Student: What is the target, and where does the binder sit on it?

Tutor: It is a Bacillus protein of the prophage endopeptidase tail family, possibly just one domain. The modelled site spans helices, strands and loops, including the end of the chain.

Student: The target sequence is: TDDTTGKKSFTFTITKTQENAIEFDLLVIDNILFLDERKFNHQKYYITNVEVRQENNVLRKTVSASHIFSVLLINNYVTETASKKMTIKEAFDIALKGTPFKYVLKASASDFPSVEQENFGDGNSTELVDKIISDYGPELDVDNYKILVYKKIGQKINFTLDSRYNMPGISI

The starting binder, a nanobody numbered sequentially along its chain, is: EVQLVESGGGLVQAGESLRLSCAASGSIATMNYAGWYRQPPGKQREGVAAILRSGRTVYAESVKGRFAISKANAKNTVYLQMNSLRPEDTAVYYCKVVKDLDIYWGQGTQVTVSS

Structure prediction before any mutation:
Amino acid sequence: TDDTTGKKSFTFTITKTQENAIEFDLLVIDNILFLDERKFNHQKYYITNVEVRQENNVLRKTVSASHIFSVLLINNYVTETASKKMTIKEAFDIALKGTPFKYVLKASASDFPSVEQENFGDGNSTELVDKIISDYGPELDVDNYKILVYKKIGQKINFTLDSRYNMPGISI
Amino acid sequence: EVQLVESGGGLVQAGESLRLSCAASGSIATMNYAGWYRQPPGKQREGVAAILRSGRTVYAESVKGRFAISKANAKNTVYLQMNSLRPEDTAVYYCKVVKDLDIYWGQGTQVTVSS
């Protein structure tokens, strides 16, 4: 996972017990997990992989999950193209077309000079956002459907970093 | 947004049966799963049964063989058939649906089983 692109994933291992049997059996591919992260609660993830192992009558699952940002953008295709000098805002407007995602600038407009784009578009939303990162240099974080656009993550203290961060909560 | 309304609770004697219904205001055919949870007096909410989109069912060990979860997609309703009820099954029973990346809970229905 890369903390500055907005792409988030996690993996965990869990052992089946009498107390968690329902939740354990619900861990299947394409089901949704809700993760309480240090900065943002109730983040939505799709289960992308489940590996089941049984040893000595103990049943375990290793579960991988990806944030909706990763999963939903790769599955959305943008047919619009544009060739012009484009602000980062205009580029995001094209890249996110057809998705429920919205961006929020956490930097001044002058931090991202306009870029002369040639045939920007005609690709999946992930590819287009990756190009925005390459061309404009933002660092991204995500809060479910909000894409937070920074000049550099950690430069602006407009949110609280919790020094007690340890173990994010996972629920299903 | 999905609203869930439970019904079918009540007072019964041990050994009797009840059928709980959870009516959804929207389609359940596309849900990830639905389930029944219960909160016994003075205790935390615990899972009872769940049914996946595929129809696969899962149960807490304490209710296997006595309870059966089912769904009727045409009626947008999830059911819990509770047989051979015991006093320890006394609880408020809640319906849960996970659909469209969100969790929905009903308001709960009281089930009381007297000895």

How should I read the outcomes?

Tutor: All the structures and effects on binding come from computational prediction, not laboratory measurement. Each trial compares one swap in the binder with the parent sequence, meaning the best design so far.

Student: Is the Asp102Arg variant, changed in CDR3, predicted to bind the target more strongly?

Tutor: No, it appears comparable, so the parent sequence stays. Asp102 forms a salt bridge with the target's Lys44, whereas arginine only grazes the target's Phe34. That bridge seems dispensable here.

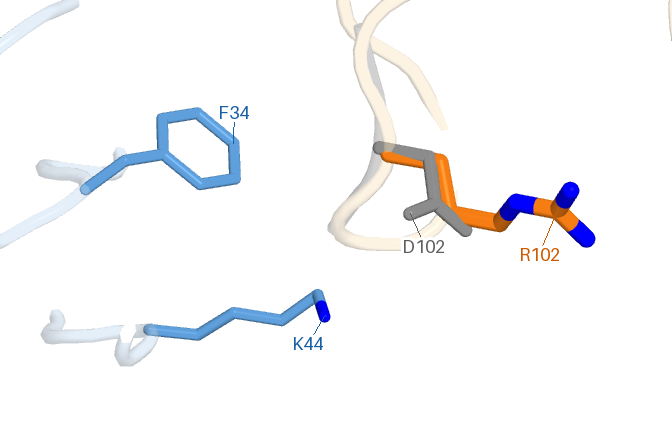
Asp102Arg near the target's Phe34 and Lys44, with the old side chain gray, the new one orange and target residues blue. In every panel, a dashed line is a polar contact in that particular model; the description keeps to bonds found in a majority of the models.

Student: Assume Lys96Arg were introduced in CDR3. Is binding predicted to drop?

Tutor: Yes, it is predicted to drop sharply. Lys96 donates a hydrogen bond to the backbone of the target's Ile172, and with arginine the binder has no reliable placement. Positive charge alone is evidently not enough.

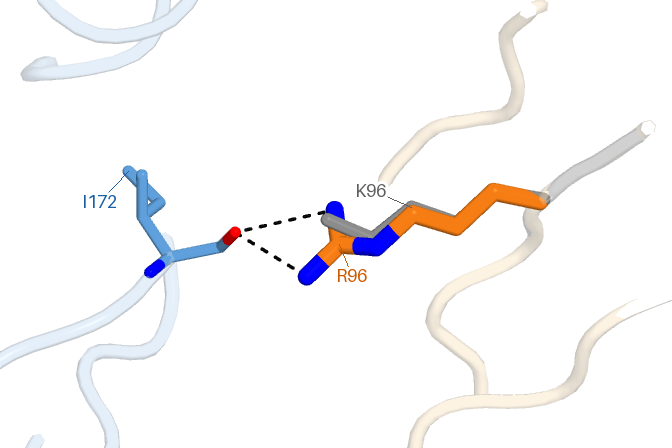
Lys96Arg beside the target's Ile172.

Student: Is Lys96Trp predicted to be a poorer binder than the parent sequence?

Tutor: Yes, a far poorer one, with an uncertain pose. A rigid, bulky ring probably cannot stand in for the flexible amine that reaches the target's Ile172.

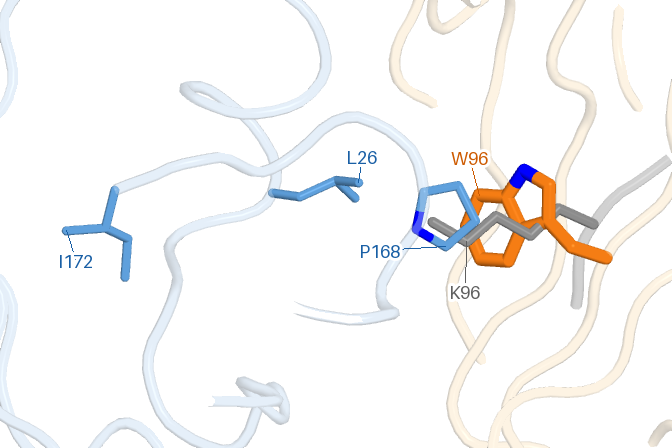
Lys96Trp with the target's Leu26, Pro168 and Ile172.

Student: Is Asn32Ser, in CDR1, predicted to bind more strongly?

Tutor: No, it appears comparable and is not kept. Asn32 only brushes the target's Asp30, Asn31 and Ile32, and serine brushes just Asn31. The binder's Leu101 also loses contact with the target's Ile68, at no apparent cost.

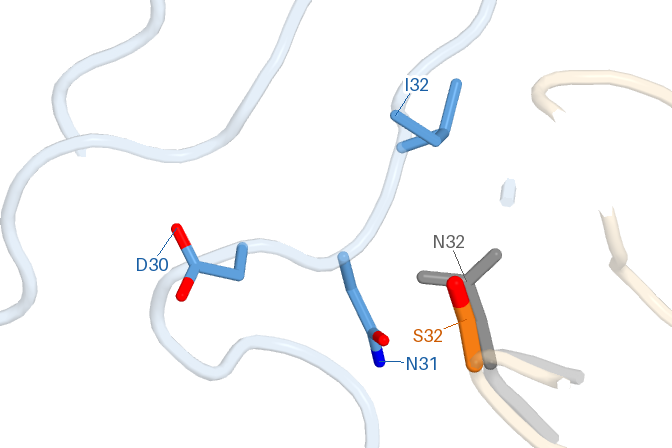
Asn32Ser near the target's Asp30, Asn31 and Ile32.

Student: Assume Leu52Ala were introduced in CDR2. Is binding predicted to drop?

Tutor: Yes, predicted to drop steeply. Leu52 rests against the target's Leu26, and with alanine no dependable complex emerges. A lone methyl group may leave too much of this hydrophobic spot unfilled.

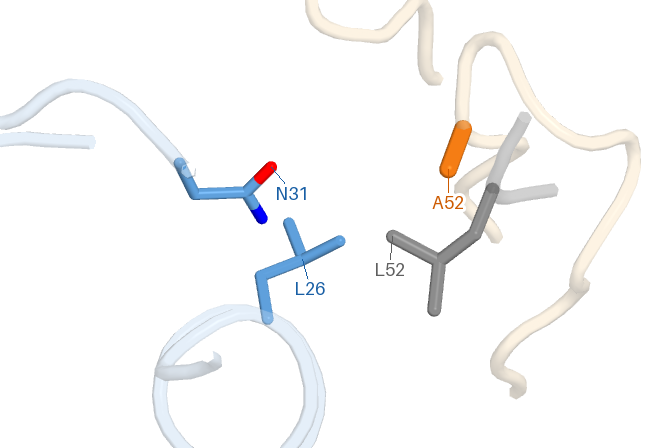
Leu52Ala with the target's Leu26 and Asn31.

Student: Is Val58Ile, also in CDR2, expected to be a poorer binder?

Tutor: No, an equivalent one in the prediction, so it is not adopted. Val58 lies against the target's Ile22 and Asp25. Isoleucine adds the target's Leu26, but the binder's Leu52 loses its packing there, so the changes may cancel.

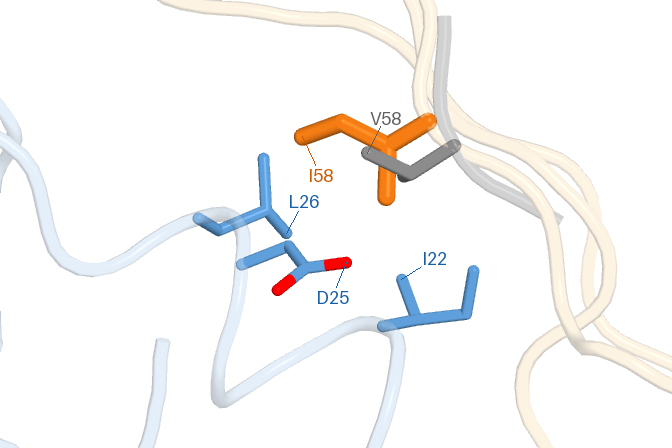
Val58Ile beside the target's Ile22, Asp25 and Leu26.

Student: Is Tyr33Phe, in CDR1, predicted to bind more strongly?

Tutor: No, it appears to bind much more weakly. Tyr33 sits against the target's Leu26 and Ile172 and hydrogen-bonds to the Ile172 backbone. Phenylalanine lacks the hydroxyl, losing both reach and polarity, and the pose becomes unreliable.

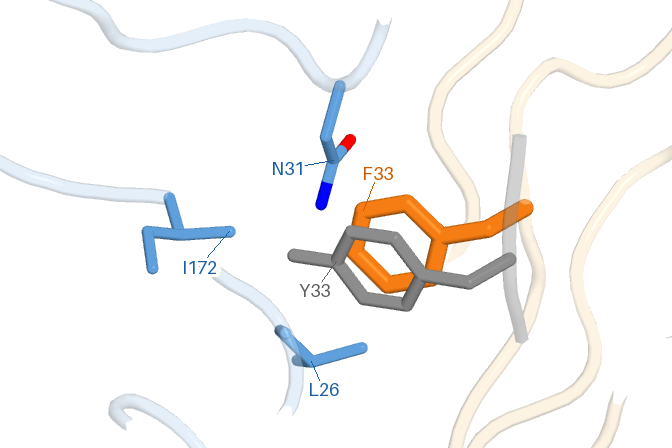
Tyr33Phe with the target's Leu26, Asn31 and Ile172.

Student: Assume Tyr33Leu were introduced. Is binding predicted to drop?

Tutor: Yes, a large drop is predicted, again without a trustworthy pose. Leucine is shorter still and wholly nonpolar, so it probably cannot span the target's Leu26 and Ile172 as tyrosine does.

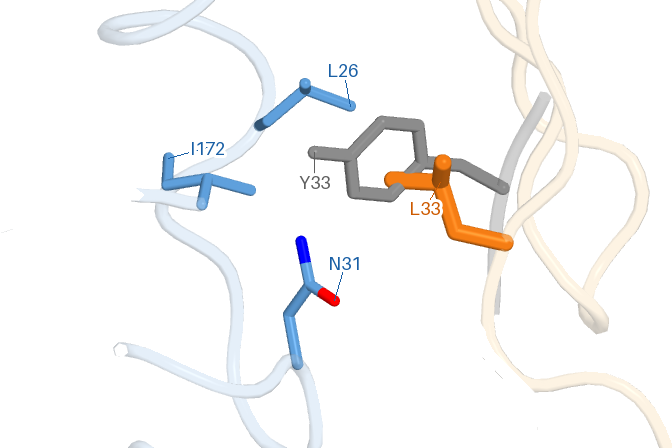
Tyr33Leu with the target's Leu26, Asn31 and Ile172.

Student: Is Lys96His predicted to be a poorer binder than the parent sequence?

Tutor: Yes, far poorer, and its position on the target is uncertain. Histidine can donate a hydrogen bond, but it is shorter than lysine and mostly neutral, which may rule out the link to the target's Ile172.

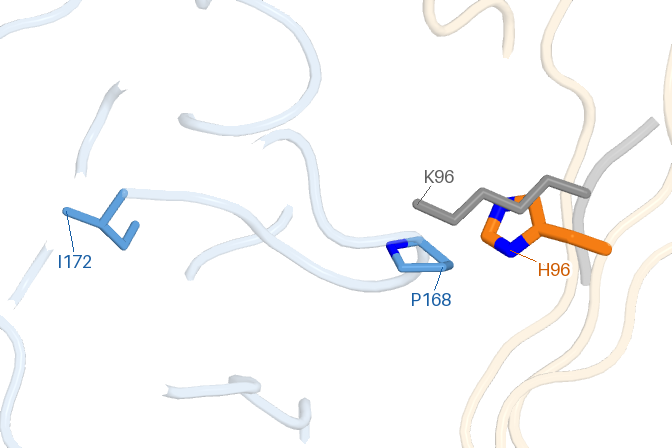
Lys96His near the target's Pro168 and Ile172.

Student: Is Tyr33Trp predicted to bind more strongly?

Tutor: Yes, it appears to, and it becomes the parent sequence. Tryptophan still contacts the target's Leu26 and Ile172 but gives up the backbone hydrogen bond, while the binder's framework Tyr37 gains one to the target's Glu23. Since phenylalanine and leucine both fare badly, I infer that this position needs a large ring more than that particular bond.

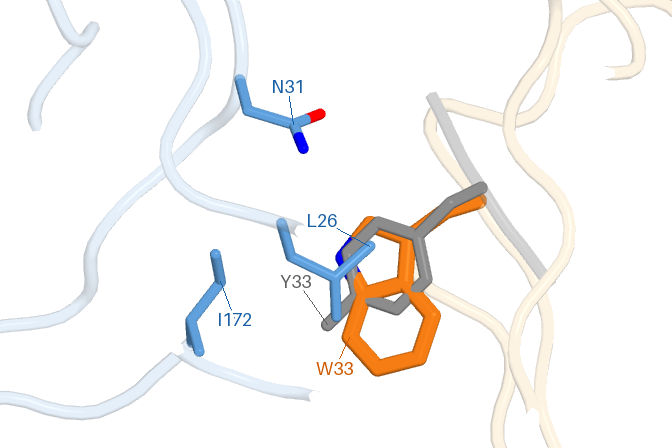
Tyr33Trp with the target's Leu26, Asn31 and Ile172.

Student: Assume Lys96Ile were added to this parent sequence. Is binding predicted to drop?

Tutor: Yes, predicted to drop heavily. Isoleucine cannot replace the hydrogen bond to the target's Ile172 and makes no lasting contact. The binder's Trp105 now meets the target's Pro168, which evidently does not compensate.

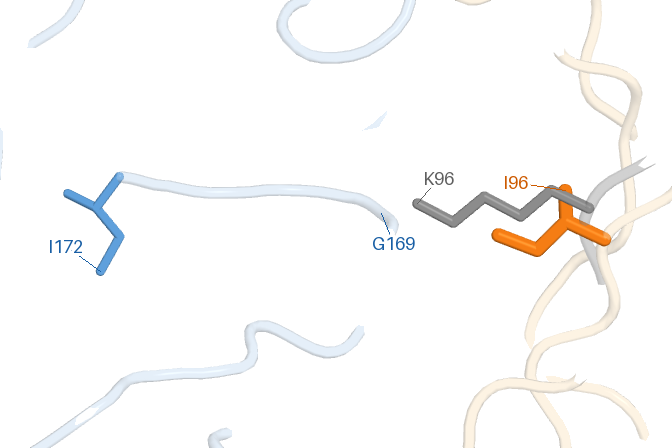
Lys96Ile near the target's Gly169 and Ile172.

Student: Is Asp102Glu predicted to be a poorer binder?

Tutor: No, it is predicted to be a better one, and it joins Trp33 in the parent sequence. Glutamate keeps the salt bridge to the target's Lys44 and also packs against that residue, though the binder's Leu101 loses its backbone hydrogen bond there. Given that arginine makes little difference, the gain may reflect the longer acid's fit more than charge alone.

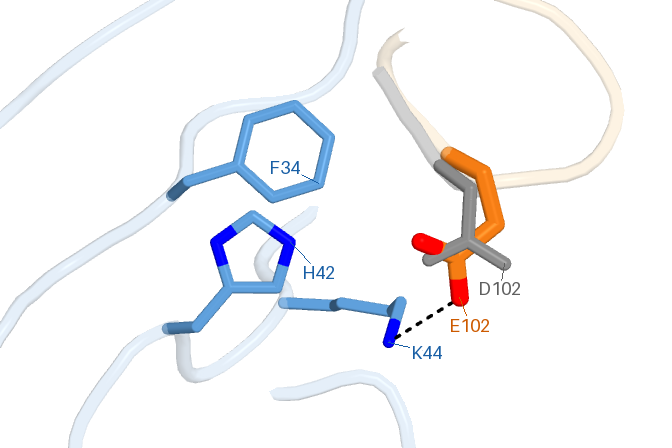
Asp102Glu with the target's Phe34, His42 and Lys44.

Student: Is Val58Phe predicted to bind more strongly?

Tutor: Yes, it appears stronger, so the parent sequence now carries Phe58 too. Valine touches the target's Ile22 and Asp25, whereas the ring covers Asp25 and Leu26. The binder's Leu52 again loses its packing on Leu26. Isoleucine makes a similar trade without benefit, so the broad aromatic face may be what helps.

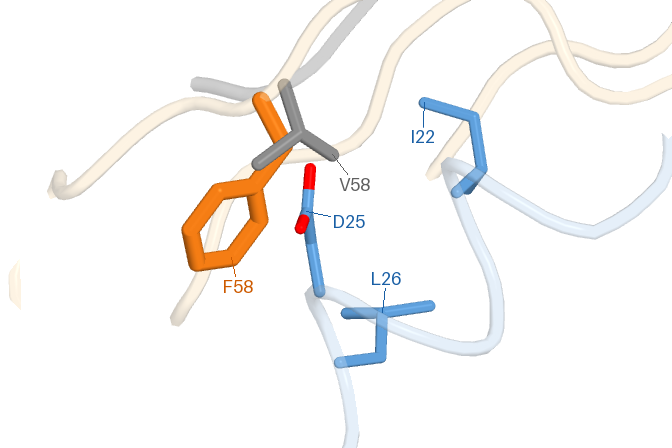
Val58Phe beside the target's Ile22, Asp25 and Leu26.

Student: Assume Phe58Asp were introduced. Is binding predicted to drop?

Tutor: Yes, predicted to drop, so Phe58 stays. Aspartate touches the target's Ile22 and Asp25 and leaves Leu26, which the binder's Leu52 takes up again. Losing the ring and placing a negative charge beside Asp25 probably both hurt.

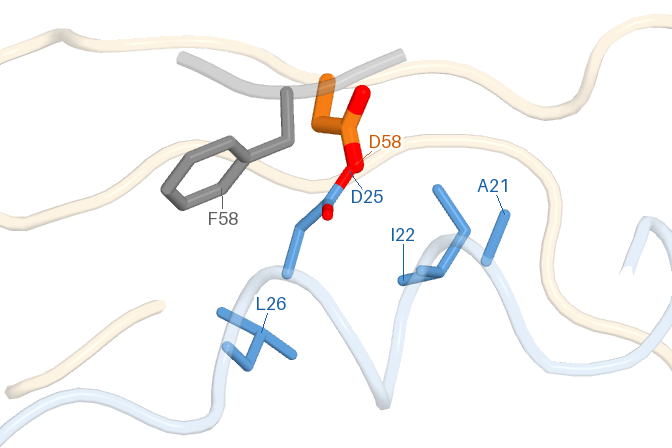
Phe58Asp with the target's Ala21, Ile22, Asp25 and Leu26.

Student: Is Leu52Lys expected to be a poorer binder than the parent sequence?

Tutor: Yes, a much poorer one in the prediction. Leucine and lysine both only skim the target's Leu26, Val28 and Asn31, and the binder even gains packing, through Glu102 on the target's Lys44 and Ile103 on its His42. The contacts don't explain the loss, though a charge may sit badly near this largely hydrophobic patch.

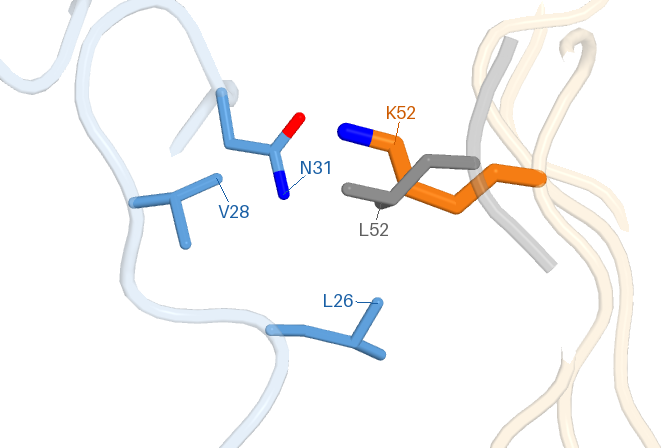
Leu52Lys near the target's Leu26, Val28 and Asn31.

Student: Is Tyr59Asn, in CDR2, predicted to bind more strongly?

Tutor: No, it appears comparable, and Tyr59 remains. Either side chain makes only glancing contact with the target's Ile22, suggesting a peripheral position. The binder's Glu102 gains packing on the target's Lys44, without evident benefit.

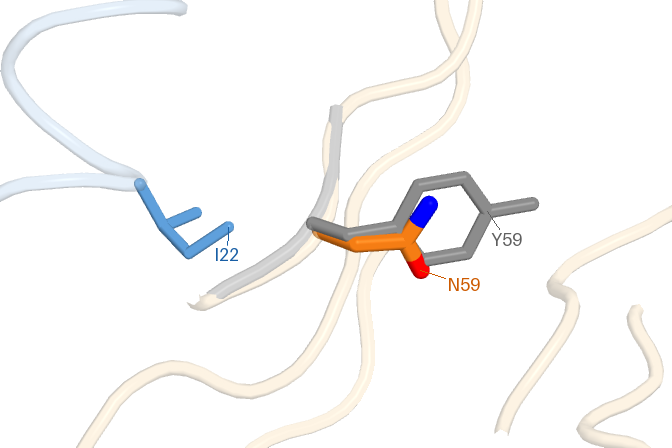
Tyr59Asn near the target's Ile22.

Student: Assume Leu101Met were introduced in CDR3. Is binding predicted to drop?

Tutor: No, it is predicted to stay level, and the swap is not kept. Leu101 nestles against the target's Ile32, Lys44 and Tyr46. Methionine keeps these and reaches Ile68 as well, but either hydrophobic side chain seems to fill the space adequately.

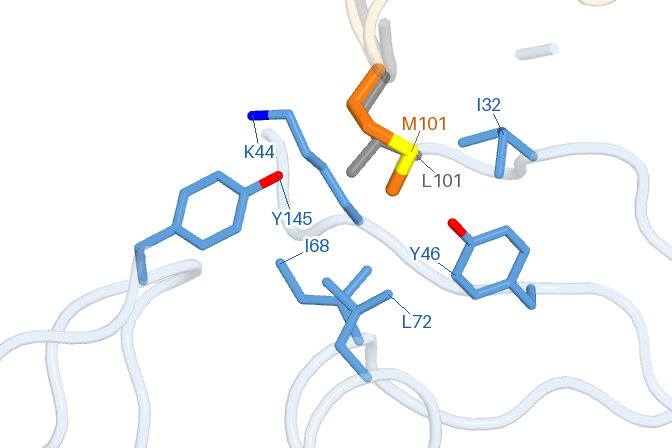
Leu101Met among the target's Ile32, Lys44, Tyr46 and Ile68.

Student: Which design is best overall?

Tutor: The one combining Tyr33Trp, Asp102Glu and Val58Phe. It is predicted to bind far better than the starting nanobody, and its interface is modelled with confidence.

Its sequence is: EVQLVESGGGLVQAGESLRLSCAASGSIATMNWAGWYRQPPGKQREGVAAILRSGRTFYAESVKGRFAISKANAKNTVYLQMNSLRPEDTAVYYCKVVKDLEIYWGQGTQVTVSS

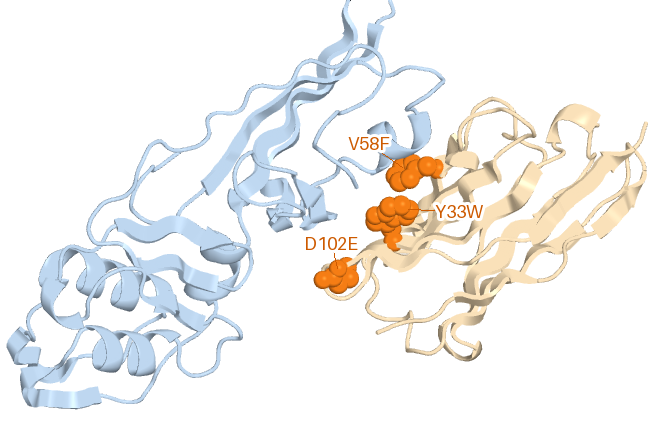
The final complex, with the target pale blue, the binder pale orange and the side chains that differ from the start as orange spheres.

Student: So what does this target want from a binder?

Tutor: The predictions favor hydrophobic cover over the target's Leu26, supplied by the binder's Trp33, Ala50 and Phe58, with large aromatics preferred at 33 and 58 and leucine retained at 52. They favor lysine at binder position 96, bonded to the backbone of the target's Ile172, over every replacement tried.

In CDR3 they also favor glutamate at 102, paired with the target's Lys44, and accept leucine or methionine at 101, against the target's Ile32, Lys44 and Tyr46. The binder's Val98 and Ile103 on the target's Phe34, and its Tyr37 on the target's Glu23, complete the modelled interface, though those positions are untested, as is Ala50. Binder positions 32 and 59 tolerate the swaps tried.

The predictions argue against replacing Lys96, putting smaller side chains at 33, shrinking or charging Leu52, and placing an acid at 58 beside the target's Asp25.